# Reading the interface of a minibinder against a YegJ family protein

The target is a YegJ family protein from Labrys monachus, possibly a single domain of it: MKRGHAILTGLAVLWLAAAQGPGAANARHVPRSAEEGGIDVVAPDDPEMLAAISEARHRLAEFVAVLDGRTEDVSSLAVKIPIVDGDNTEYLWVNELSHDGDVFVGTVANDPVVVGNVVLGQRISFGKEQISDWHYVKNGRMRGSFTTCVELSRENPDEARALKLEIGLTCDEGT

The starting design is a 65-residue minibinder: MRRKRKSRNVDGASDLYLAQMVERRWEEKGLTEEQADPDLSRFVRKIKRRRRRARRAFEENQAAA

A short binder strand pairs with the target's strand at Thr89 and Tyr91. The binder's first helix runs past target Lys80 and Trp93 to a helical surface where nonpolar Leu163 lies among the acidic Glu151, Glu155, Glu159 and Glu166. Its second helix also meets that surface, then reaches the target loop from Asp111 to Val114.

All structures and binding effects here are computed, and none has been checked by experiment. Each trial makes replacements in the binder and is compared with the working design, the best one so far.

## The second helix and the paired strand

Trial 1 makes Ala54Thr and Phe58Asn. Ala54 grazes target Val113, and Phe58 rests on target Val114. Predicted affinity holds level, so the starting design stays. Thr54 now lies against Val113 and Asn58 still reaches Val114, suggesting that this contact does not need an aromatic ring.

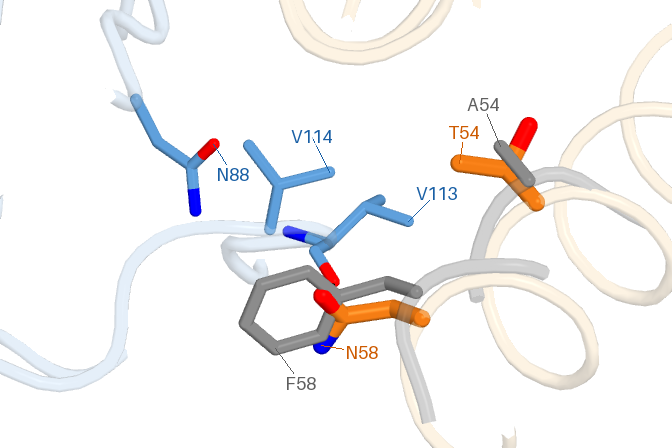
Phe58Asn and Ala54Thr near target Asn88, Val113 and Val114, with old side chains gray, new ones orange and target residues blue. Here and below, any dashes link polar atoms that lie close in one sampled model; the text goes by what most predictions agree on, which may be fewer bonds.

Trial 2 combines Asn9Leu, at a strand position against target Tyr91, with Leu40Met, which sits on target Ala162, Leu163 and Glu166. The pair is predicted to bind far worse and is dropped. Leu9 adds target Thr89 and Met40 keeps the same neighbors, so these contacts do not explain the loss. The binder does shift, and flexible methionine may fit less snugly than leucine.

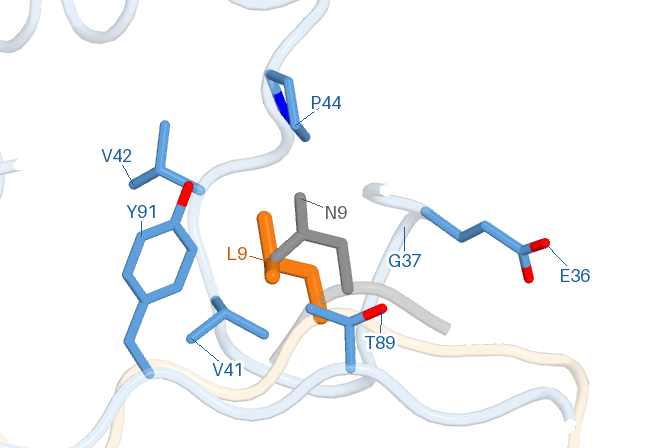
Asn9Leu among target Val41, Val42, Thr89 and Tyr91.

Trial 3 makes Arg8Phe and Asp15Glu. Arg8 only skims target Asp87, Asn88 and Thr89, while Asp15 sits near the like charges of target Glu151 and Glu155. The calculation favors this variant, which becomes the working design. Phe8 lies against target Asn88 and Val114, and its backbone hydrogen-bonds to Asn88 and Thr89. Glu15 touches both glutamates, though the charges still repel. Longer strand pairing is a plausible benefit, but neither replacement is tested alone.

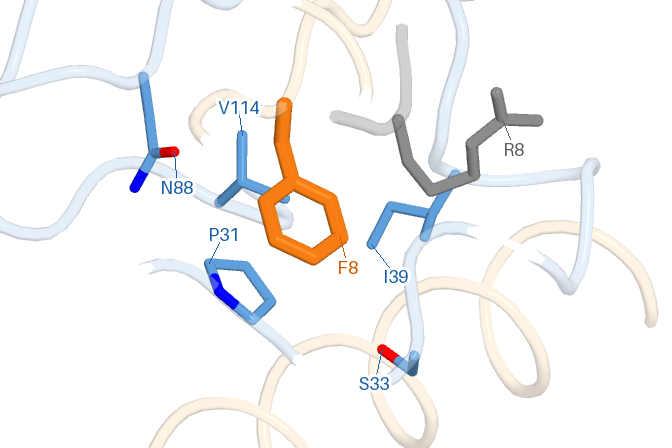
Arg8Phe with target Ile39, Asn88 and Val114.

## Along the first helix

Trial 4 introduces Ala13Gly and Gln20Asn. Ala13 touches target Tyr91 and makes a backbone hydrogen bond to target Asn110; Gln20 brushes the loop around Asn110. The predicted effect is neutral, and neither is kept. Gly13 retains the bond but loses Tyr91, and Asn20 has no lasting contact. The lost contacts probably contribute little.

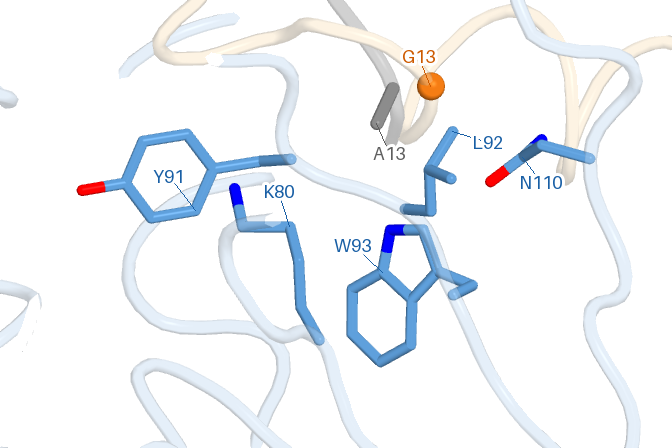
Ala13Gly beside target Tyr91, Trp93 and Asn110.

In trial 5 the replacements are Glu15Asn, Lys29Arg and Ala54Leu. Glu15 faces target Glu151 and Glu155, Lys29 forms a salt bridge with target Glu166, and Ala54 grazes target Val113. By the model, binding is about as likely as before, so the working design stands. Asn15 hydrogen-bonds to both glutamates, Arg29 keeps the bridge, and Leu54 covers Val113 and Val114. Removing the repulsion at position 15 does not seem sufficient for a gain.

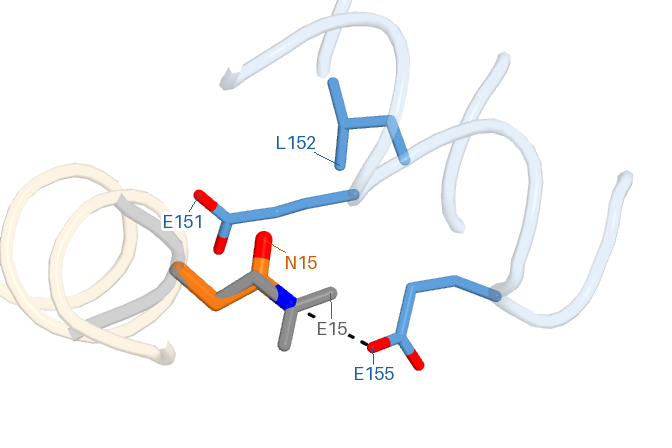
Glu15Asn facing target Glu151, Leu152 and Glu155.

Trial 6 pairs Leu18Lys with Lys46Arg. Leu18 nestles against target Thr148, Leu163 and Ile167, and Lys46 bridges to target Glu155 and Glu159. Predicted affinity hardly moves, and the pair is set aside. Lys18 keeps those neighbors and hydrogen-bonds to target His135, Ser145 and Thr148, while Arg46 preserves the bridges. Lysine's carbon stem probably stands in for leucine, with polar partners offsetting the cost of enclosing its charge.

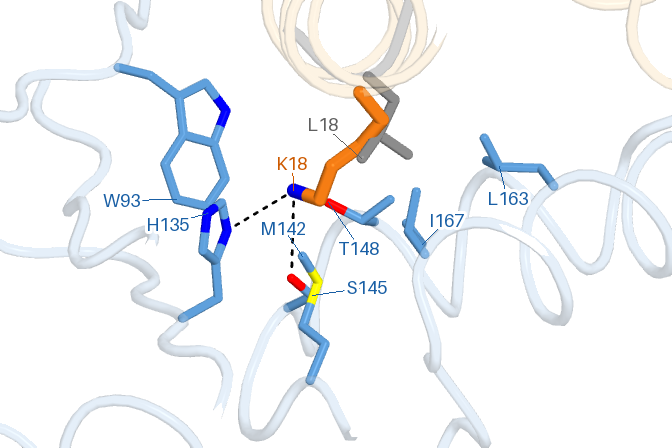
Leu18Lys among target His135, Met142, Ser145, Thr148, Leu163 and Ile167.

## The strand and the periphery

Trial 7 makes Lys4Arg, Lys6Ser and Asn9Leu. Lys4 has no stable partner, Lys6 skims target Asn88, and Asn9 now hydrogen-bonds to the backbone of target Val42. The calculation shows no preference, so nothing carries forward. Arg4 and Ser6 remain peripheral, while Leu9 lies on target Val42, Thr89 and Tyr91. This tolerance points toward Met40 as the problem in trial 2, although the background differs.

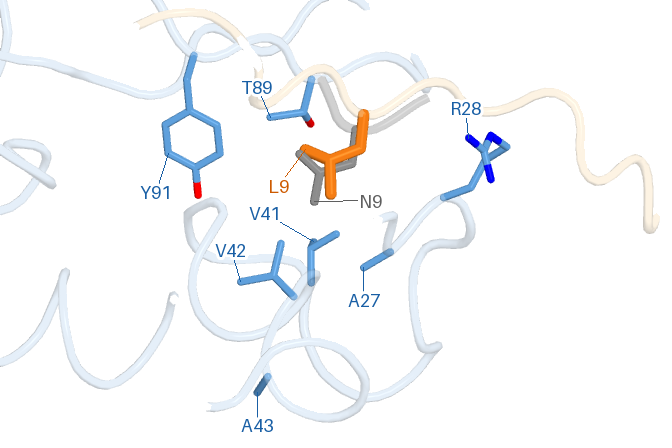
Asn9Leu near target Val41, Val42, Thr89 and Tyr91.

Trial 8 brings Arg2Tyr, Lys29Asn and Ala54Val. Arg2 is free of the target, Lys29 pairs with target Glu166, and Ala54 just reaches target Val113. The variant is predicted to bind about equally well and is not adopted. Tyr2 and Asn29 have no lasting contacts, and Val54 rests on Val113. The bridge from position 29 looks dispensable, unless the added packing masks its loss.

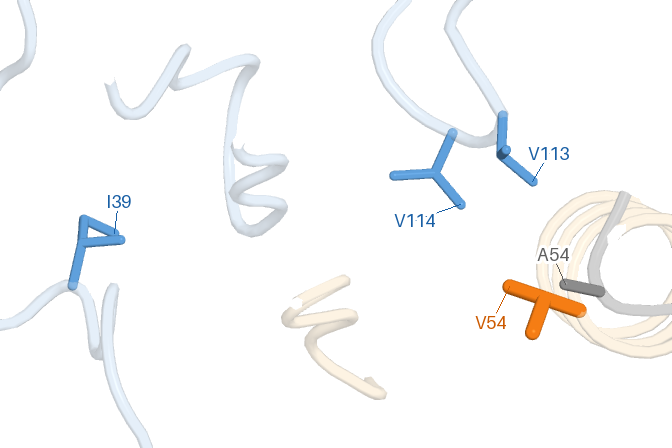
Ala54Val beside target Val113 and Val114.

Trial 9 makes Asn9Tyr, replacing the residue bonded to the backbone of target Val42, and Asn61Gln, away from the interface. Predicted affinity is essentially unchanged, and the working design remains. Gln61 stays clear, while Tyr9 spreads over target Val41 to Ala43, Thr89 and Tyr91. The new packing may simply balance the lost hydrogen bond.

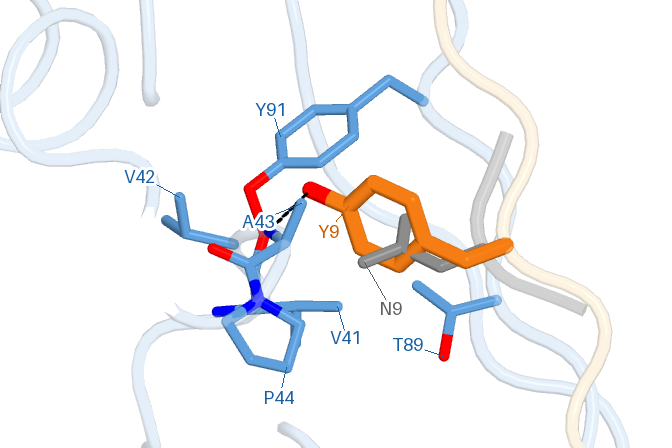
Asn9Tyr with target Val41, Val42, Ala43, Thr89 and Tyr91.

Trial 10 combines Arg3Glu, Lys6Leu and Ala64Lys. Of the old residues, only Lys6 brushes the target, at Asn88. The predicted effect is negligible, and none is retained. Leu6 makes the same glancing contact and the other two stay unengaged, so charge near the chain ends probably matters little.

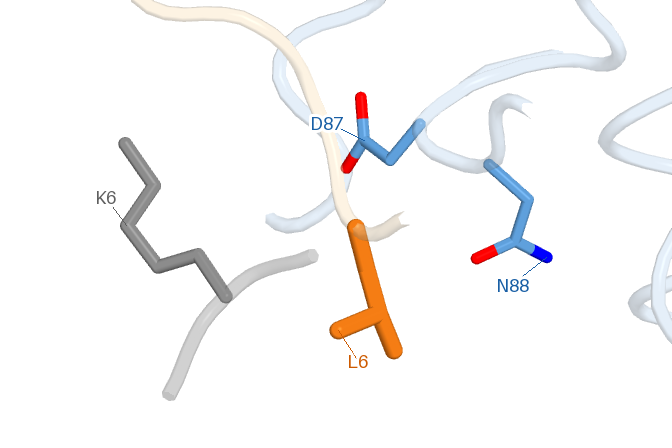
Lys6Leu near target Asp87 and Asn88, with the old binder superimposed on the new pose.

Trial 11 tries Arg5Ala and Gln20Ile. Arg5 grazes target Glu35, and Gln20 skims target Ala109 to Asp111. The variant is neither more nor less likely to bind, by the model, and is left behind. Neither new side chain holds a contact, which suggests the old ones offered little.

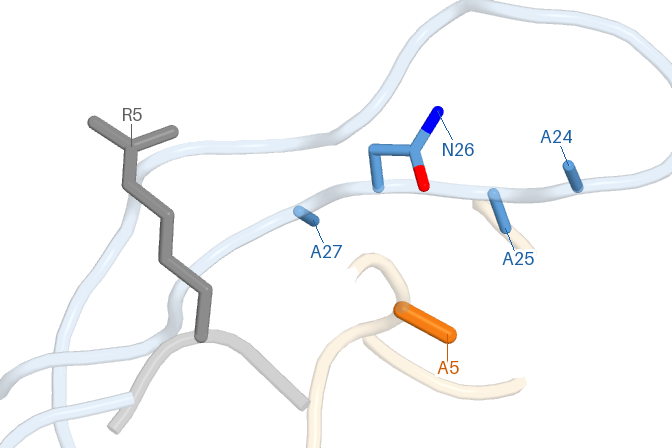
Arg5Ala near target Ala24 to Ala27, with the old binder superimposed on the new pose.

## Contacts from both helices

Trial 12 makes Ala13Gly, Ala54Leu and Asn61Asp. Ala13 meets target Tyr91 and Asn110, Ala54 grazes target Val113, and Asn61 has no partner. Predicted affinity stays about the same, as does the working design. Gly13 now only skims its neighbors, Leu54 covers Val113 and Val114, and Asp61 remains free. Extra bulk at position 54 again brings no evident reward.

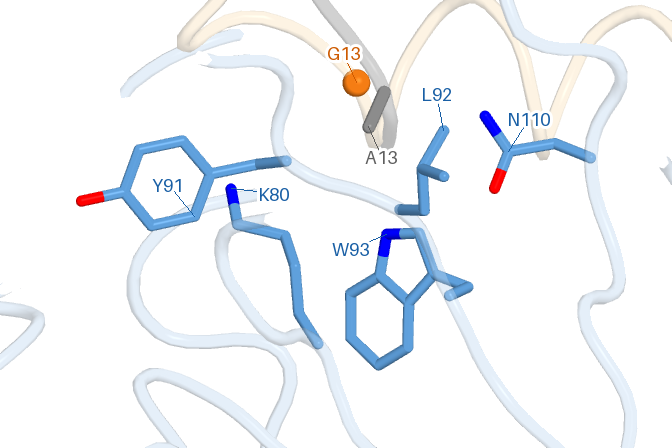
Ala13Gly near target Tyr91, Leu92, Trp93 and Asn110.

Trial 13 combines Ala13Ile, Phe43Asn and Ala64Arg. Ala13 sits by target Tyr91 and Asn110, Phe43 covers target Leu152, Glu159 and Leu163, and Ala64 is off the interface. Predicted affinity falls steeply, and the variant is discarded. Ile13 loses the Asn110 bond and scarcely reaches Tyr91, Asn43 keeps only Glu159, and Arg64 stays free. Uncovering the two leucines is a likely cost, and branched isoleucine may also be too bulky where alanine and glycine fit.

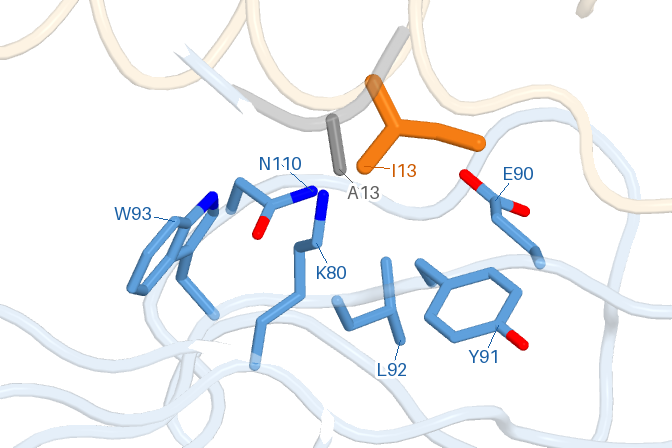
Ala13Ile among target Lys80, Tyr91, Trp93 and Asn110.

Trial 14 makes Lys6Leu, Phe58Val and Ala65Tyr. Lys6 brushes target Asn88, Phe58 lies on target Val114, and Ala65 has no partner. The calculation rates it level with the working design, which stays. Leu6 skims target Val41 and Asn88, Tyr65 is unengaged, and Val58 still touches Val114. A smaller side chain again seems adequate at position 58.

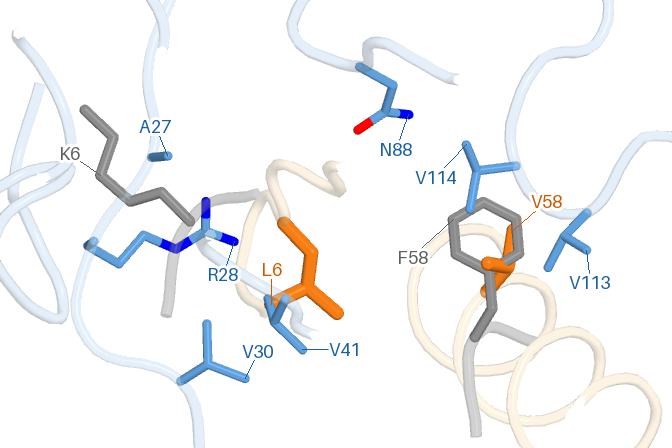
Lys6Leu and Phe58Val with target Val41, Asn88, Val113 and Val114.

Trial 15 introduces Gly12Leu, Glu15Leu and Arg51Lys. Gly12 grazes target Glu151, and Glu15 presses against Glu151 and Glu155. Arg51 bridges to target Asp111, hydrogen-bonds to that loop's backbone and touches Val113. This variant is predicted to bind better and becomes the working design. Leu12 brushes Val113, and Leu15 lies on both glutamates without repelling them. Lys51 loses the backbone bonds but keeps the bridge, and binder Arg55 gains one to Asp111. Uncharged packing by helix-friendly leucine may help, though the credit cannot be divided among the three.

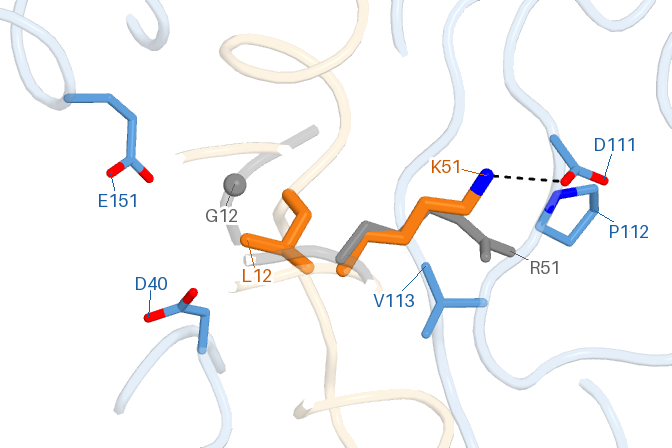
Arg51Lys and Gly12Leu with target Asp111, Pro112, Val113 and Glu151.

## Around Lys80 and the strand

Trial 16 makes Asp11Asn, Leu15Phe and Asp37Arg. Asp11 bridges to target Lys80 and touches Tyr91, though it lies near acidic Glu151. Leu15 rests on target Glu151 and Glu155, and Asp37 grazes target Ala162. The predicted effect is negative, so all three are dropped. Asn11 keeps Tyr91 but loses the bridge, and Arg37 remains marginal. Phe15 adds target Leu152, which binder Leu18 loses. The missing bridge or crowding by the ring could be responsible.

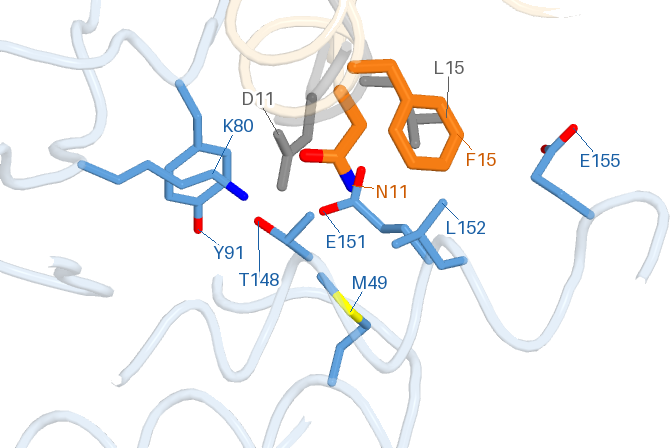
Asp11Asn and Leu15Phe with target Lys80, Tyr91, Glu151, Leu152 and Glu155.

Trial 17 pairs Phe8Asp with Ser14Arg. Phe8 makes backbone bonds to target Asn88 and Thr89 and touches Val114, while Ser14 hydrogen-bonds to target Lys80, Trp93 and Thr148. By the model, the variant is far less likely to bind, and it is not kept. Asp8 disengages, and binder Val10 loses its backbone pairing with Thr89 and Tyr91. Arg14 gives up the hydrogen bonds and lies against target Met49, Thr147 and the like-charged Lys80. Either aspartate, a poor strand former, or the oversized arginine could unseat the strand.

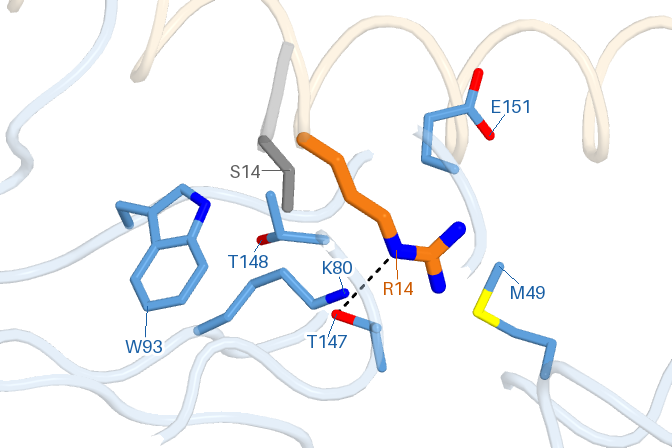
Ser14Arg among target Met49, Lys80, Trp93, Thr147 and Thr148.

Trial 18 makes Phe8Tyr and Lys46Pro. Phe8 pairs with the target strand and touches Val114, and Lys46 bridges to target Glu155 and Glu159. The calculation disfavors the pair, leaving the working design in place. Tyr8 keeps the backbone bonds but trades Val114 for target Ile39. Pro46 loses both bridges and may distort its helix, making it the likelier cause, though it is not isolated.

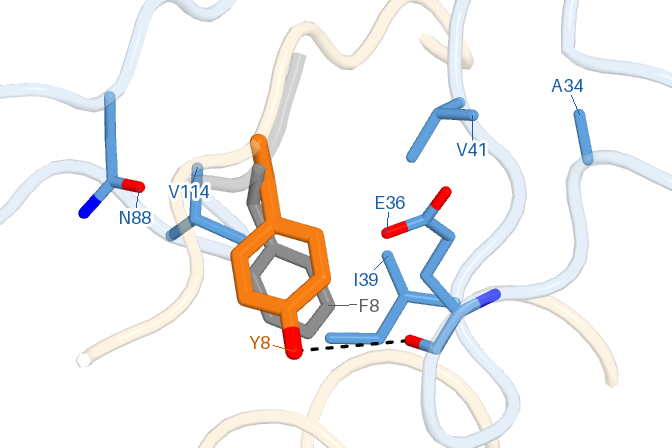
Phe8Tyr near target Ile39, Val41, Asn88 and Val114.

## What the target wants from a binder

The best design overall comes from trial 15: MRRKRKSFNVDLASLLYLAQMVERRWEEKGLTEEQADPDLSRFVRKIKRRKRRARRAFEENQAAA

It carries Arg8Phe, Gly12Leu, Asp15Leu and Arg51Lys. It is predicted to bind far better than the starting design, and its interface is modeled with confidence.

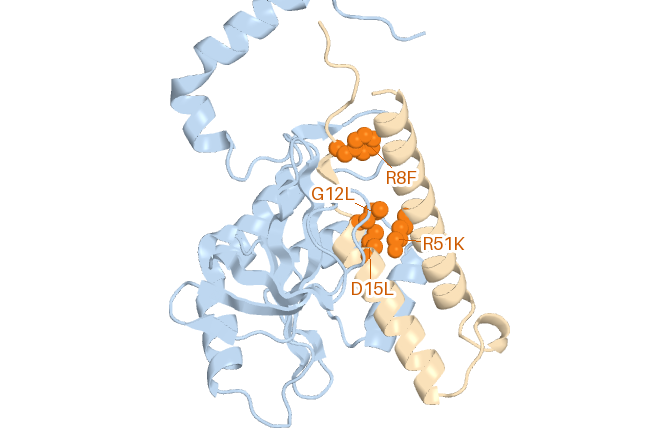
The whole final complex, with the target pale blue, the binder pale orange and side chains that differ from the start as orange spheres.

The predictions favor a binder strand paired with target Asn88 to Tyr91, with binder Phe8 and Val10 against target Val114. Beside it they favor an acid at binder position 11 for target Lys80, a small residue at 13, and a small hydrogen-bonding one at 14 for target Lys80, Trp93 and Thr148.

On the target's helical surface, the favored arrangement has leucine at binder position 15 and nonpolar packing around target Leu163 from binder Leu18, Leu40 and Phe43, although lysine is tolerated at 18. Basic residues at binder positions 42, 46 and 50 meet target Glu155 and Glu159, and those at 51 and 55 meet target Asp111. Binder positions 9, 20, 29, 54 and 58 and the chain ends appear permissive.

The calculations argue against aspartate at binder position 8, bulk at 13 or 14, losing the acid at 11, methionine at 40, a small polar residue at 43 and proline at 46. Each appears only alongside other replacements, so these cautions are inferences.